# Mutating a helical minibinder against ribosomal protein L12

A tyrosine on a strand of ribosomal protein L12 from Hexamitinae presents both its ring and its backbone to the 70-residue minibinder examined here. All structures and binding outcomes are computed predictions, with no experiments behind them.

Target sequence: MPPKVDPNGEFDLYLRVKGGVALPAQSIAPKVGPYGLNPKMVGDKIMQETAAQGYKGIKVSIRLHSKQRQPTVFILPSSSTLIIKALKEGPRSEPKGTAHTHEGTIPFESIIDIAKQLRFKSYSQELSGTVREILGTCHSIGCNVNYNNSVMHPHDLIEKIQDGEVDVPQYDAPVDQLA

Starting binder: DKKFFAELYELLEYGYYVLKGLLKRFKKIKEKEEEEGEIDEKELEFFFSGMYEQFKQLKEELEKILKKNQ

Here is the predicted structure of the unmutated complex.
């Protein structure tokens, strides 16, 4: 049964899209047209926001919030997309072109930042548990970690964290929120 | 190799956001009913229709992943 919605009302749609690229109208129209949203406007806003946040070429999850037929795009952070983004962008901004992410290696500092962004949905009581969850995703993606100028397999770093050999800072999680 | 598991985990994280959004919306409907003493039938019907379409989309995304990983 197709939904009957007031397009001037307020509602959310969740979508998975390729970021930062022009989205074909025929791929967007069936998903937003029944809600009275202009497929071209929605596609343009998705492209603009995902590109602005550095997700060009990366498949991401979004929450499309519509109010008064005006869509707003919220990018939903996830483990693999944040890791892939960090691998493509290089976490260092130095002009000398030194990128720690060459050949599928991510700096440990980036793992900490990703864990902080995803803390709200972690089952762990502490940031270190969230860090281990992110390292598990690194293993699944097939990337390694640069820790103290040494390239380590994620499993080895997980073990060091479990053994207390790596300090992970305490971090108070934000209140559970939807992006 | 491990790419399939990463794609499936990504879909599950997406599903987490969908379910959390649905629960948040449903909690608001329930709170309104508790305050006003009656259920807004149109709002509830819209909620169920939206939930159905979101689950259908999740199923379609899963099918894409399974088809790619023969």
């Amino acid at each position: 049964m197709p939904p009957k919605v007031d397009p001037n009302g307020e509602f959310d749609l969740y979508l998975r899209v390729k970021g930062g690229v022009a989205l074909p109208a025929q791929s967007i129209a069936p998903k937003v047209g029944p809600y009275g949203l202009n497929p071209k406007m929605v596609g343009d806003k998705i492209m603009q926001e995902t590109a602005a946040q550095g997700y060009k070429g990366i498949k991401v999850s979004i929450r499309l919030h519509s109010k008064q037929r005006q869509p707003t795009v919220f990018i939903l952070p996830s483990s693999s997309t944040l890791i892939i983004k960090a691998l493509k962008e290089g976490p260092r901004s130095e002009p000398k072109g030194t990128a720690h992410t060459h050949e599928g290696t991510i700096p440990f500092e980036s793992i900490i930042d990703i864990a902080k962004q995803l803390r709200f949905k972690s089952y762990s009581q502490e940031l270190s548990g969230t860090v281990r969850e992110i390292l598990g995703t690194c293993h699944s993606i097939g990337c390694n970690v640069n820790y103290n100028n040494s390239v380590m397999h994620p499993h080895d770093l997980i073990e060091k964290i479990q053994d207390g050999e790596v300090d992970v800072p305490q971090y108070d999680a934000p209140v559970d929120q939807l992006a | 190799d491990k790419k399939f598991f990463a794609e499936l985990y990504e879909l599950l994280e997406y599903g987490y956001y969908v379910l959390k959004g649905l629960l948040k919306r449903f909690k608001k409907i329930k709170e309104k009913e508790e305050e006003e003493g009656e259920i807004d039938e149109k709002e509830l019907e819209f909620f169920f229709s939206g939930m159905y379409e979101q689950f259908k989309q999740l199923k379609e995304e899963l099918e894409k992943i399974l088809k790619k990983n023969q």

Each variant is built on, and compared with, the best design so far, called the working design. Mutations always refer to the binder.

## Tyr9Asp

Tyr9, on helix 1, grazes target Ser79 and Thr137. The Tyr9Asp variant is predicted to keep about the same affinity and is not adopted. Asp9 only brushes target Thr137 and Ser140, apparently trading one marginal contact for another.

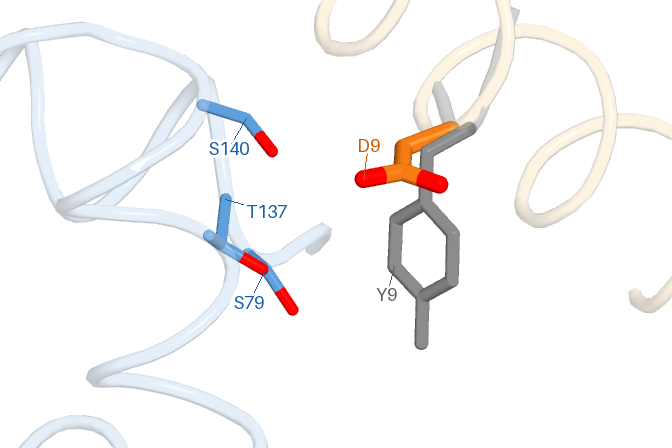
Tyr9Asp (old side chain gray, new orange) beside target Ser79, Thr137 and Ser140 (blue). In every panel, a dashed line is a polar contact in that particular model; the text follows the consensus of the predictions, so the two can differ.

## Glu13Phe

Glu13, on helix 1, rests against target Ser78, hydrogen-bonds to Ser79 and forms a salt bridge with Lys121. Introduced into this binder, Glu13Phe is a large predicted setback. No reliable pose emerges, plausibly because phenylalanine cannot replace those polar bonds.

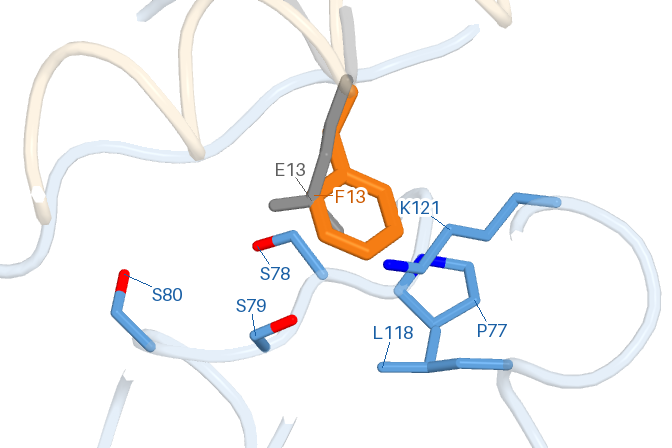
Glu13Phe with target Ser78, Ser79, Leu118 and Lys121.

## Glu13Phe/Gln57Met

The same mutation now accompanies one on helix 2, where Gln57 hydrogen-bonds to the backbone of target Tyr14. Introducing Glu13Phe/Gln57Met increases modelled affinity, and this becomes the working design.

Phe13 lies against target Ser78, Leu118 and Lys121, and Met57 against Leu13, Leu15 and Lys31, while binder Ala6 leaves target Ser140. Since Glu13Phe alone fares badly, Met57 makes the difference in this background, probably through hydrophobic packing. Whether Phe13 also helps is unresolved.

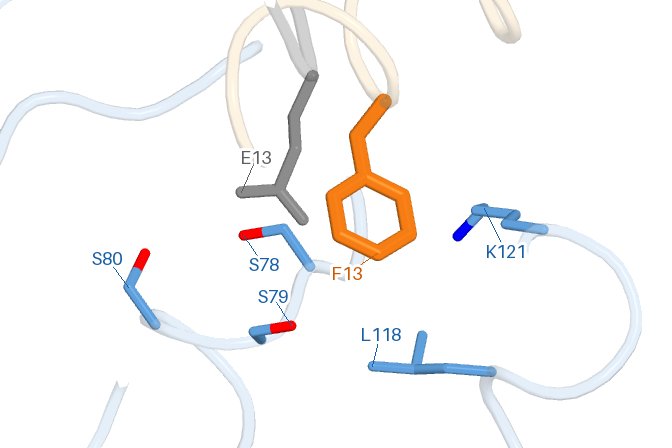
Glu13Phe in the double variant, with target Ser78, Leu118 and Lys121.

## Tyr17Leu

Tyr17, on helix 1, contacts target Tyr14, Leu76 and Lys121, hydrogen-bonding to Lys121 and the Pro77 backbone. With Tyr17Leu, the binder is predicted to bind far less tightly. It finds no dependable pose, perhaps because leucine lacks both ring and hydroxyl.

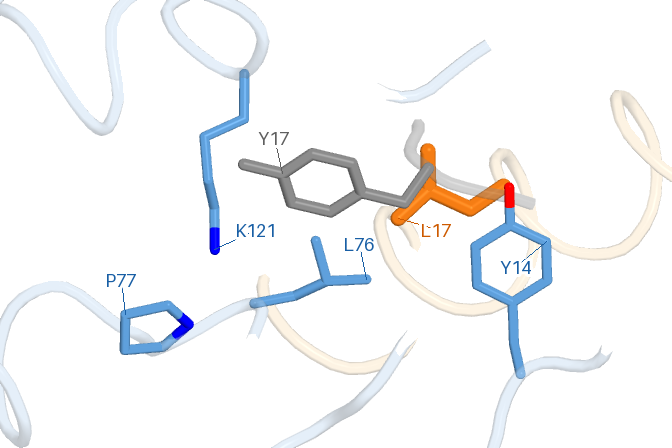
Tyr17Leu among target Tyr14, Leu76, Pro77 and Lys121.

## Gln54Leu

Gln54, on helix 2, lies against target Tyr14 and hydrogen-bonds to its backbone. The Gln54Leu variant is expected to lose affinity. Leucine keeps the packing but not the bond, and the pose shifts, with binder Tyr14 exchanging its backbone partner, target Tyr14, for Ile62. The glutamine amide likely helps align the binder.

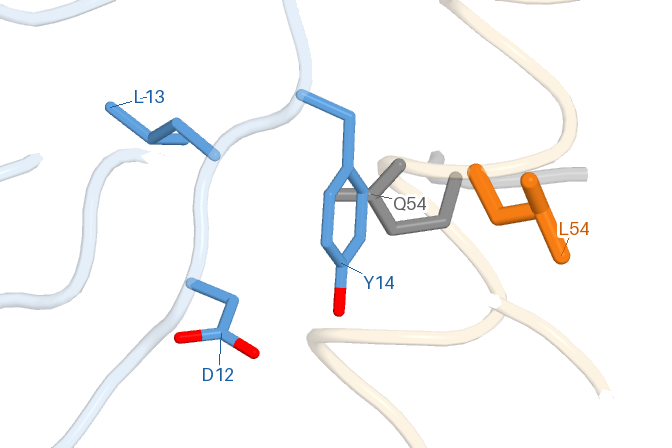
Gln54Leu beside target Asp12, Leu13 and Tyr14.

## Lys27Asn

Lys27, on helix 1, has no lasting target contact. Lys27Asn is computed to be a neutral change and is not kept. Asn27 also stays unengaged. The salt bridge from binder Lys20 to target Asp176 disappears, suggesting that it contributes little.

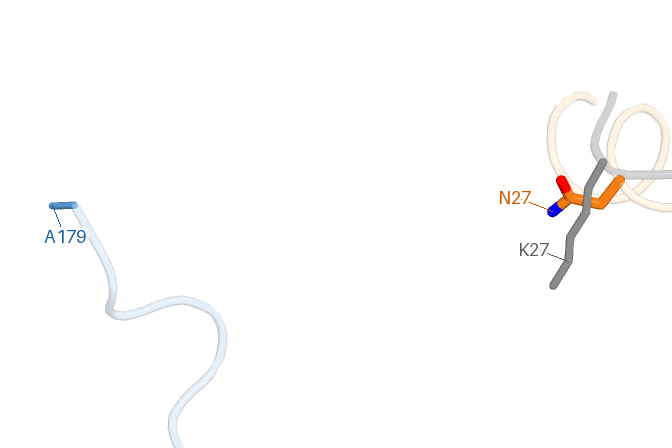
Lys27Asn with target Ala179.

## Gly50Ala

Gly50, on helix 2, skims target Tyr35. Introducing Gly50Ala leaves predicted affinity essentially unchanged, so the working design stands. Alanine touches Tyr35 just as lightly, and its methyl seems to fit without adding useful packing.

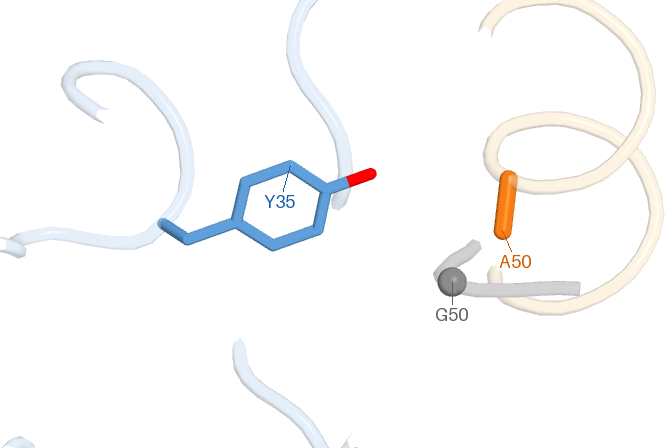
Gly50Ala near target Tyr35.

## Gln54Gly

This mutation removes the side chain that bonds to the backbone of target Tyr14. With Gln54Gly, the modelled binder holds far less tightly. Glycine scarcely reaches that tyrosine, the pose moves, and binder Tyr14 loses its hold on target Tyr14 and Leu15. Losing packing as well as the bond may explain why glycine fares worse than leucine.

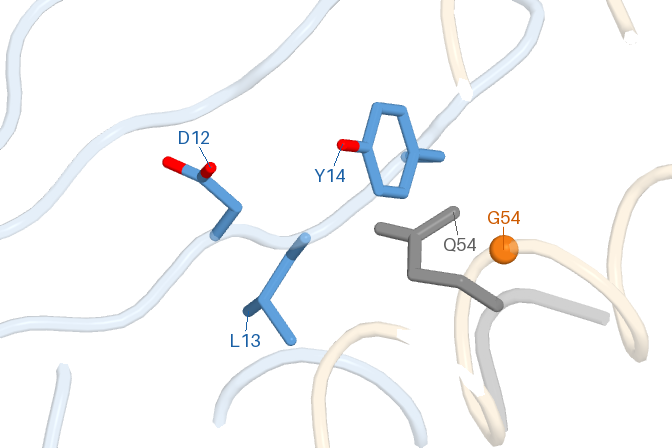
Gln54Gly beside target Asp12, Leu13 and Tyr14.

## Tyr17Ile

Isoleucine replaces the tyrosine that meets target Tyr14, Leu76, Pro77 and Lys121. The Tyr17Ile variant is predicted to lose much of its affinity. As with leucine, no credible pose results, so hydrophobicity alone seems insufficient here.

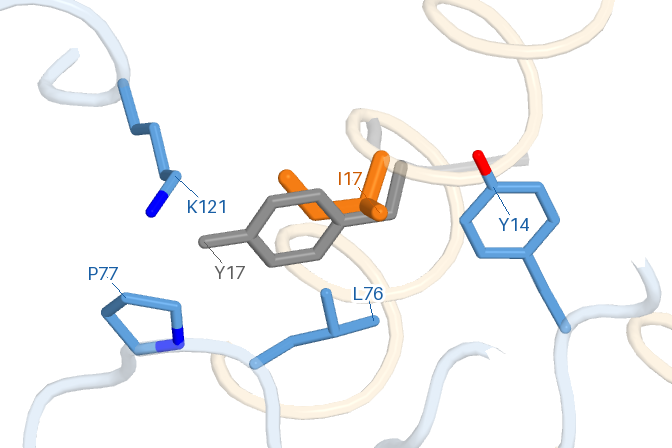
Tyr17Ile overlaid on the earlier design's pose, with target Tyr14, Leu76, Pro77 and Lys121.

## Tyr17Met/Lys20Tyr

Tyr17 bonds to target Pro77 and Lys121, while Lys20, a helical turn away, pairs with target Asp176. Tyr17Met/Lys20Tyr is a major setback for predicted binding. Met17 still contacts target Tyr14 and Leu76 but makes no hydrogen bonds, and Tyr20 merely grazes Tyr14 and Asp176. The other position 17 variants suggest that losing Tyr17 matters, although this pair does not separate the effects.

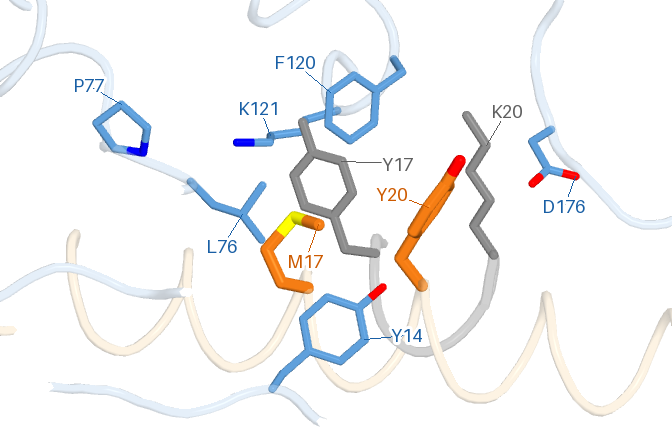
Tyr17Met/Lys20Tyr with target Tyr14, Leu76, Pro77, Lys121 and Asp176.

## Tyr14Leu

The binder's own Tyr14, on helix 1, lies along target Tyr14, Leu15 and Arg16 and hydrogen-bonds to the target tyrosine's backbone. Introducing Tyr14Leu sharply decreases computed affinity. Leucine retains only the Arg16 contact, and binder Glu61 loses its salt bridge to target Lys59. The shorter side chain probably cannot reach along the strand.

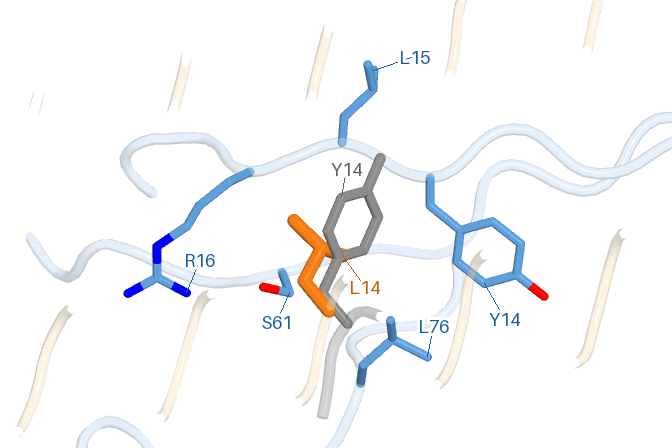
Binder Tyr14Leu facing target Tyr14, Leu15 and Arg16.

## Tyr14Ser

Serine replaces the same strand-contacting binder tyrosine. With Tyr14Ser, the binder is expected to bind far less tightly. Its placement becomes uncertain, suggesting that a hydroxyl is of little use without the ring to position it.

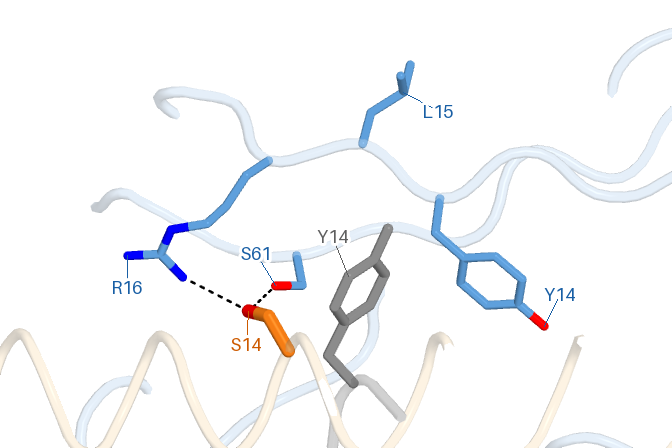
Binder Tyr14Ser with target Tyr14, Leu15, Arg16 and Ser61.

## Glu60Pro

Glu60, on helix 2, lightly touches target Lys31. The Glu60Pro variant is predicted to lose affinity. Pro60 makes no persistent contact. So little contact is lost that proline's tendency to disrupt helices is the likelier cause.

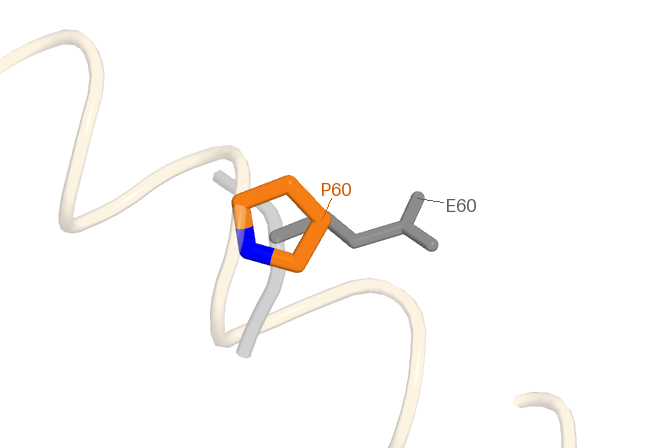
Glu60Pro, with the old binder overlaid on the new pose.

## Glu61Trp

Glu61, on helix 2, sits against target Arg16 and forms a salt bridge with Lys59. In this binder, Glu61Trp is a severe modelled setback. No trustworthy pose remains, probably because a bulky neutral ring suits this basic patch poorly.

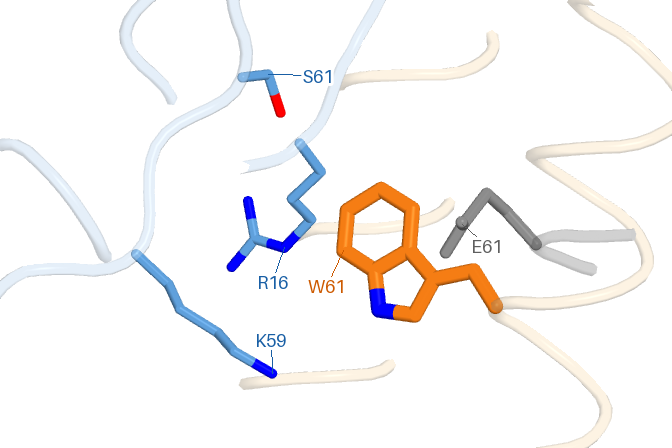
Glu61Trp beside target Arg16, Lys59 and Ser61.

## Gln54Arg/Met57Leu

Gln54 bonds to the backbone of target Tyr14, and Met57 nestles against target Leu13, Leu15 and Lys31. Introducing Gln54Arg/Met57Leu greatly decreases predicted affinity. The binder cannot be placed reliably. That fits the sensitivity of position 54, but Met57Leu may share the blame.

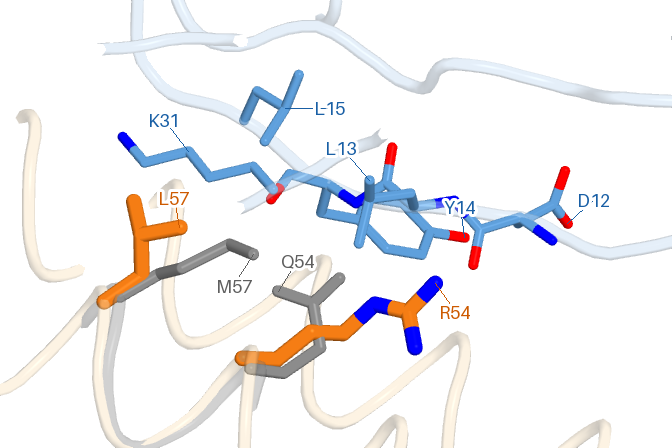
Gln54Arg/Met57Leu overlaid on the earlier design's pose, with target Leu13, Tyr14, Leu15 and Lys31.

## Glu45Leu/Glu60Arg

On helix 2, Glu45 has no stable target partner and Glu60 brushes target Lys31. With Glu45Leu/Glu60Arg, the binder is computed to bind less tightly. Leu45 grazes target Pro3, Arg60 makes no lasting contact, and binder Phe13 picks up target Ser79. These contacts do not explain the decline.

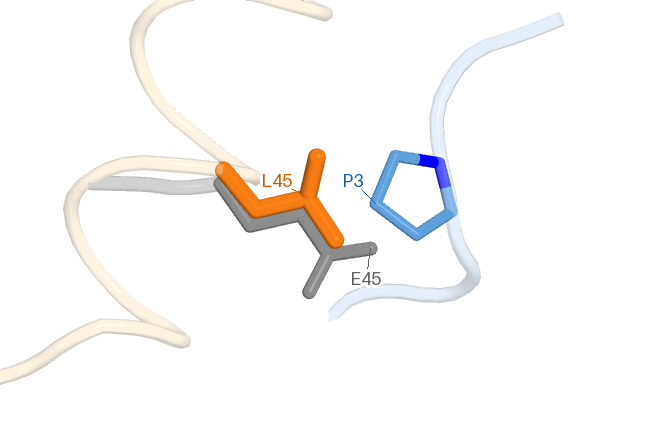
Glu45Leu near target Pro3, with the old binder overlaid on the new pose.

## Tyr9Asp on the Glu13Phe/Gln57Met background

In the working design, Tyr9 now rests against target Ser79 and Glu133, hydrogen-bonding to the latter. The Tyr9Asp variant is predicted to gain affinity and is carried forward.

Asp9 only skims target Ser79 and Thr137, but binder Phe13 gains contact with Ser79, and binder Arg25 forms a salt bridge with target Asp6. A smaller residue may let neighboring Phe13 settle, which would fit the neutral result when position 13 is glutamate. The Ser79 contact is unlikely to be the whole explanation, since Glu45Leu/Glu60Arg gains it too.

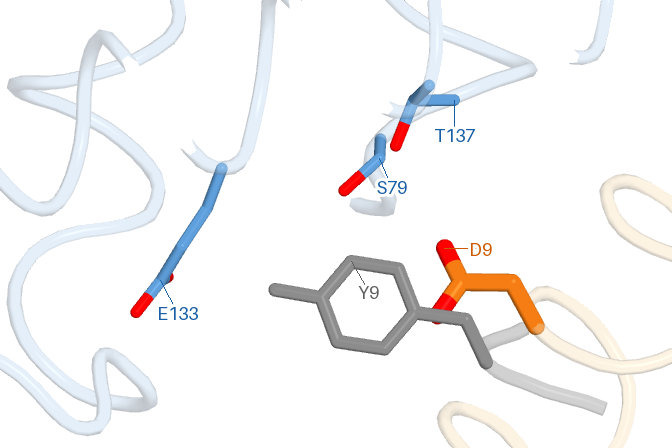
Tyr9Asp with target Ser79, Glu133 and Thr137.

## Tyr9Asp/Glu13Phe/Gln57Met

The best design overall carries these three mutations. Its predicted binding is far better than that of the starting binder, and its interface is modelled with confidence.

Final binder: DKKFFAELDELLFYGYYVLKGLLKRFKKIKEKEEEEGEIDEKELEFFFSGMYEQFKMLKEELEKILKKNQ

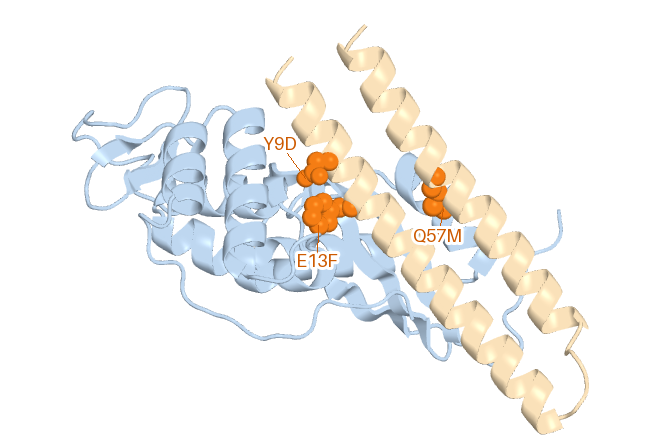
The final complex, target pale blue and binder pale orange, with the Tyr9Asp/Glu13Phe/Gln57Met side chains as orange spheres.

## What the target wants

The predictions favor a binder that packs around target Tyr14 while hydrogen-bonding to nearby backbone. Binder Tyr14 and Gln54 bond to that residue's backbone, and binder Tyr17 to the backbone of target Pro77. Every variant replacing one of these residues fares worse, so tyrosines at 14 and 17 and an amide at 54 are preferred.

Around this core, the models favor methionine at 57 against target Leu13 and Leu15, and an acid at 61 facing target Arg16 and Lys59. Binder Glu10 also pairs with Arg16, though it is never varied. Phenylalanine at 13 is favored only alongside Met57, and aspartate at 9 helps only with that pair present. Positions 27 and 50 tolerate the mild mutations tried.

The predictions argue against aliphatic or small replacements for the core tyrosines and glutamine, a bulky aromatic at 61, and proline at 60 within helix 2.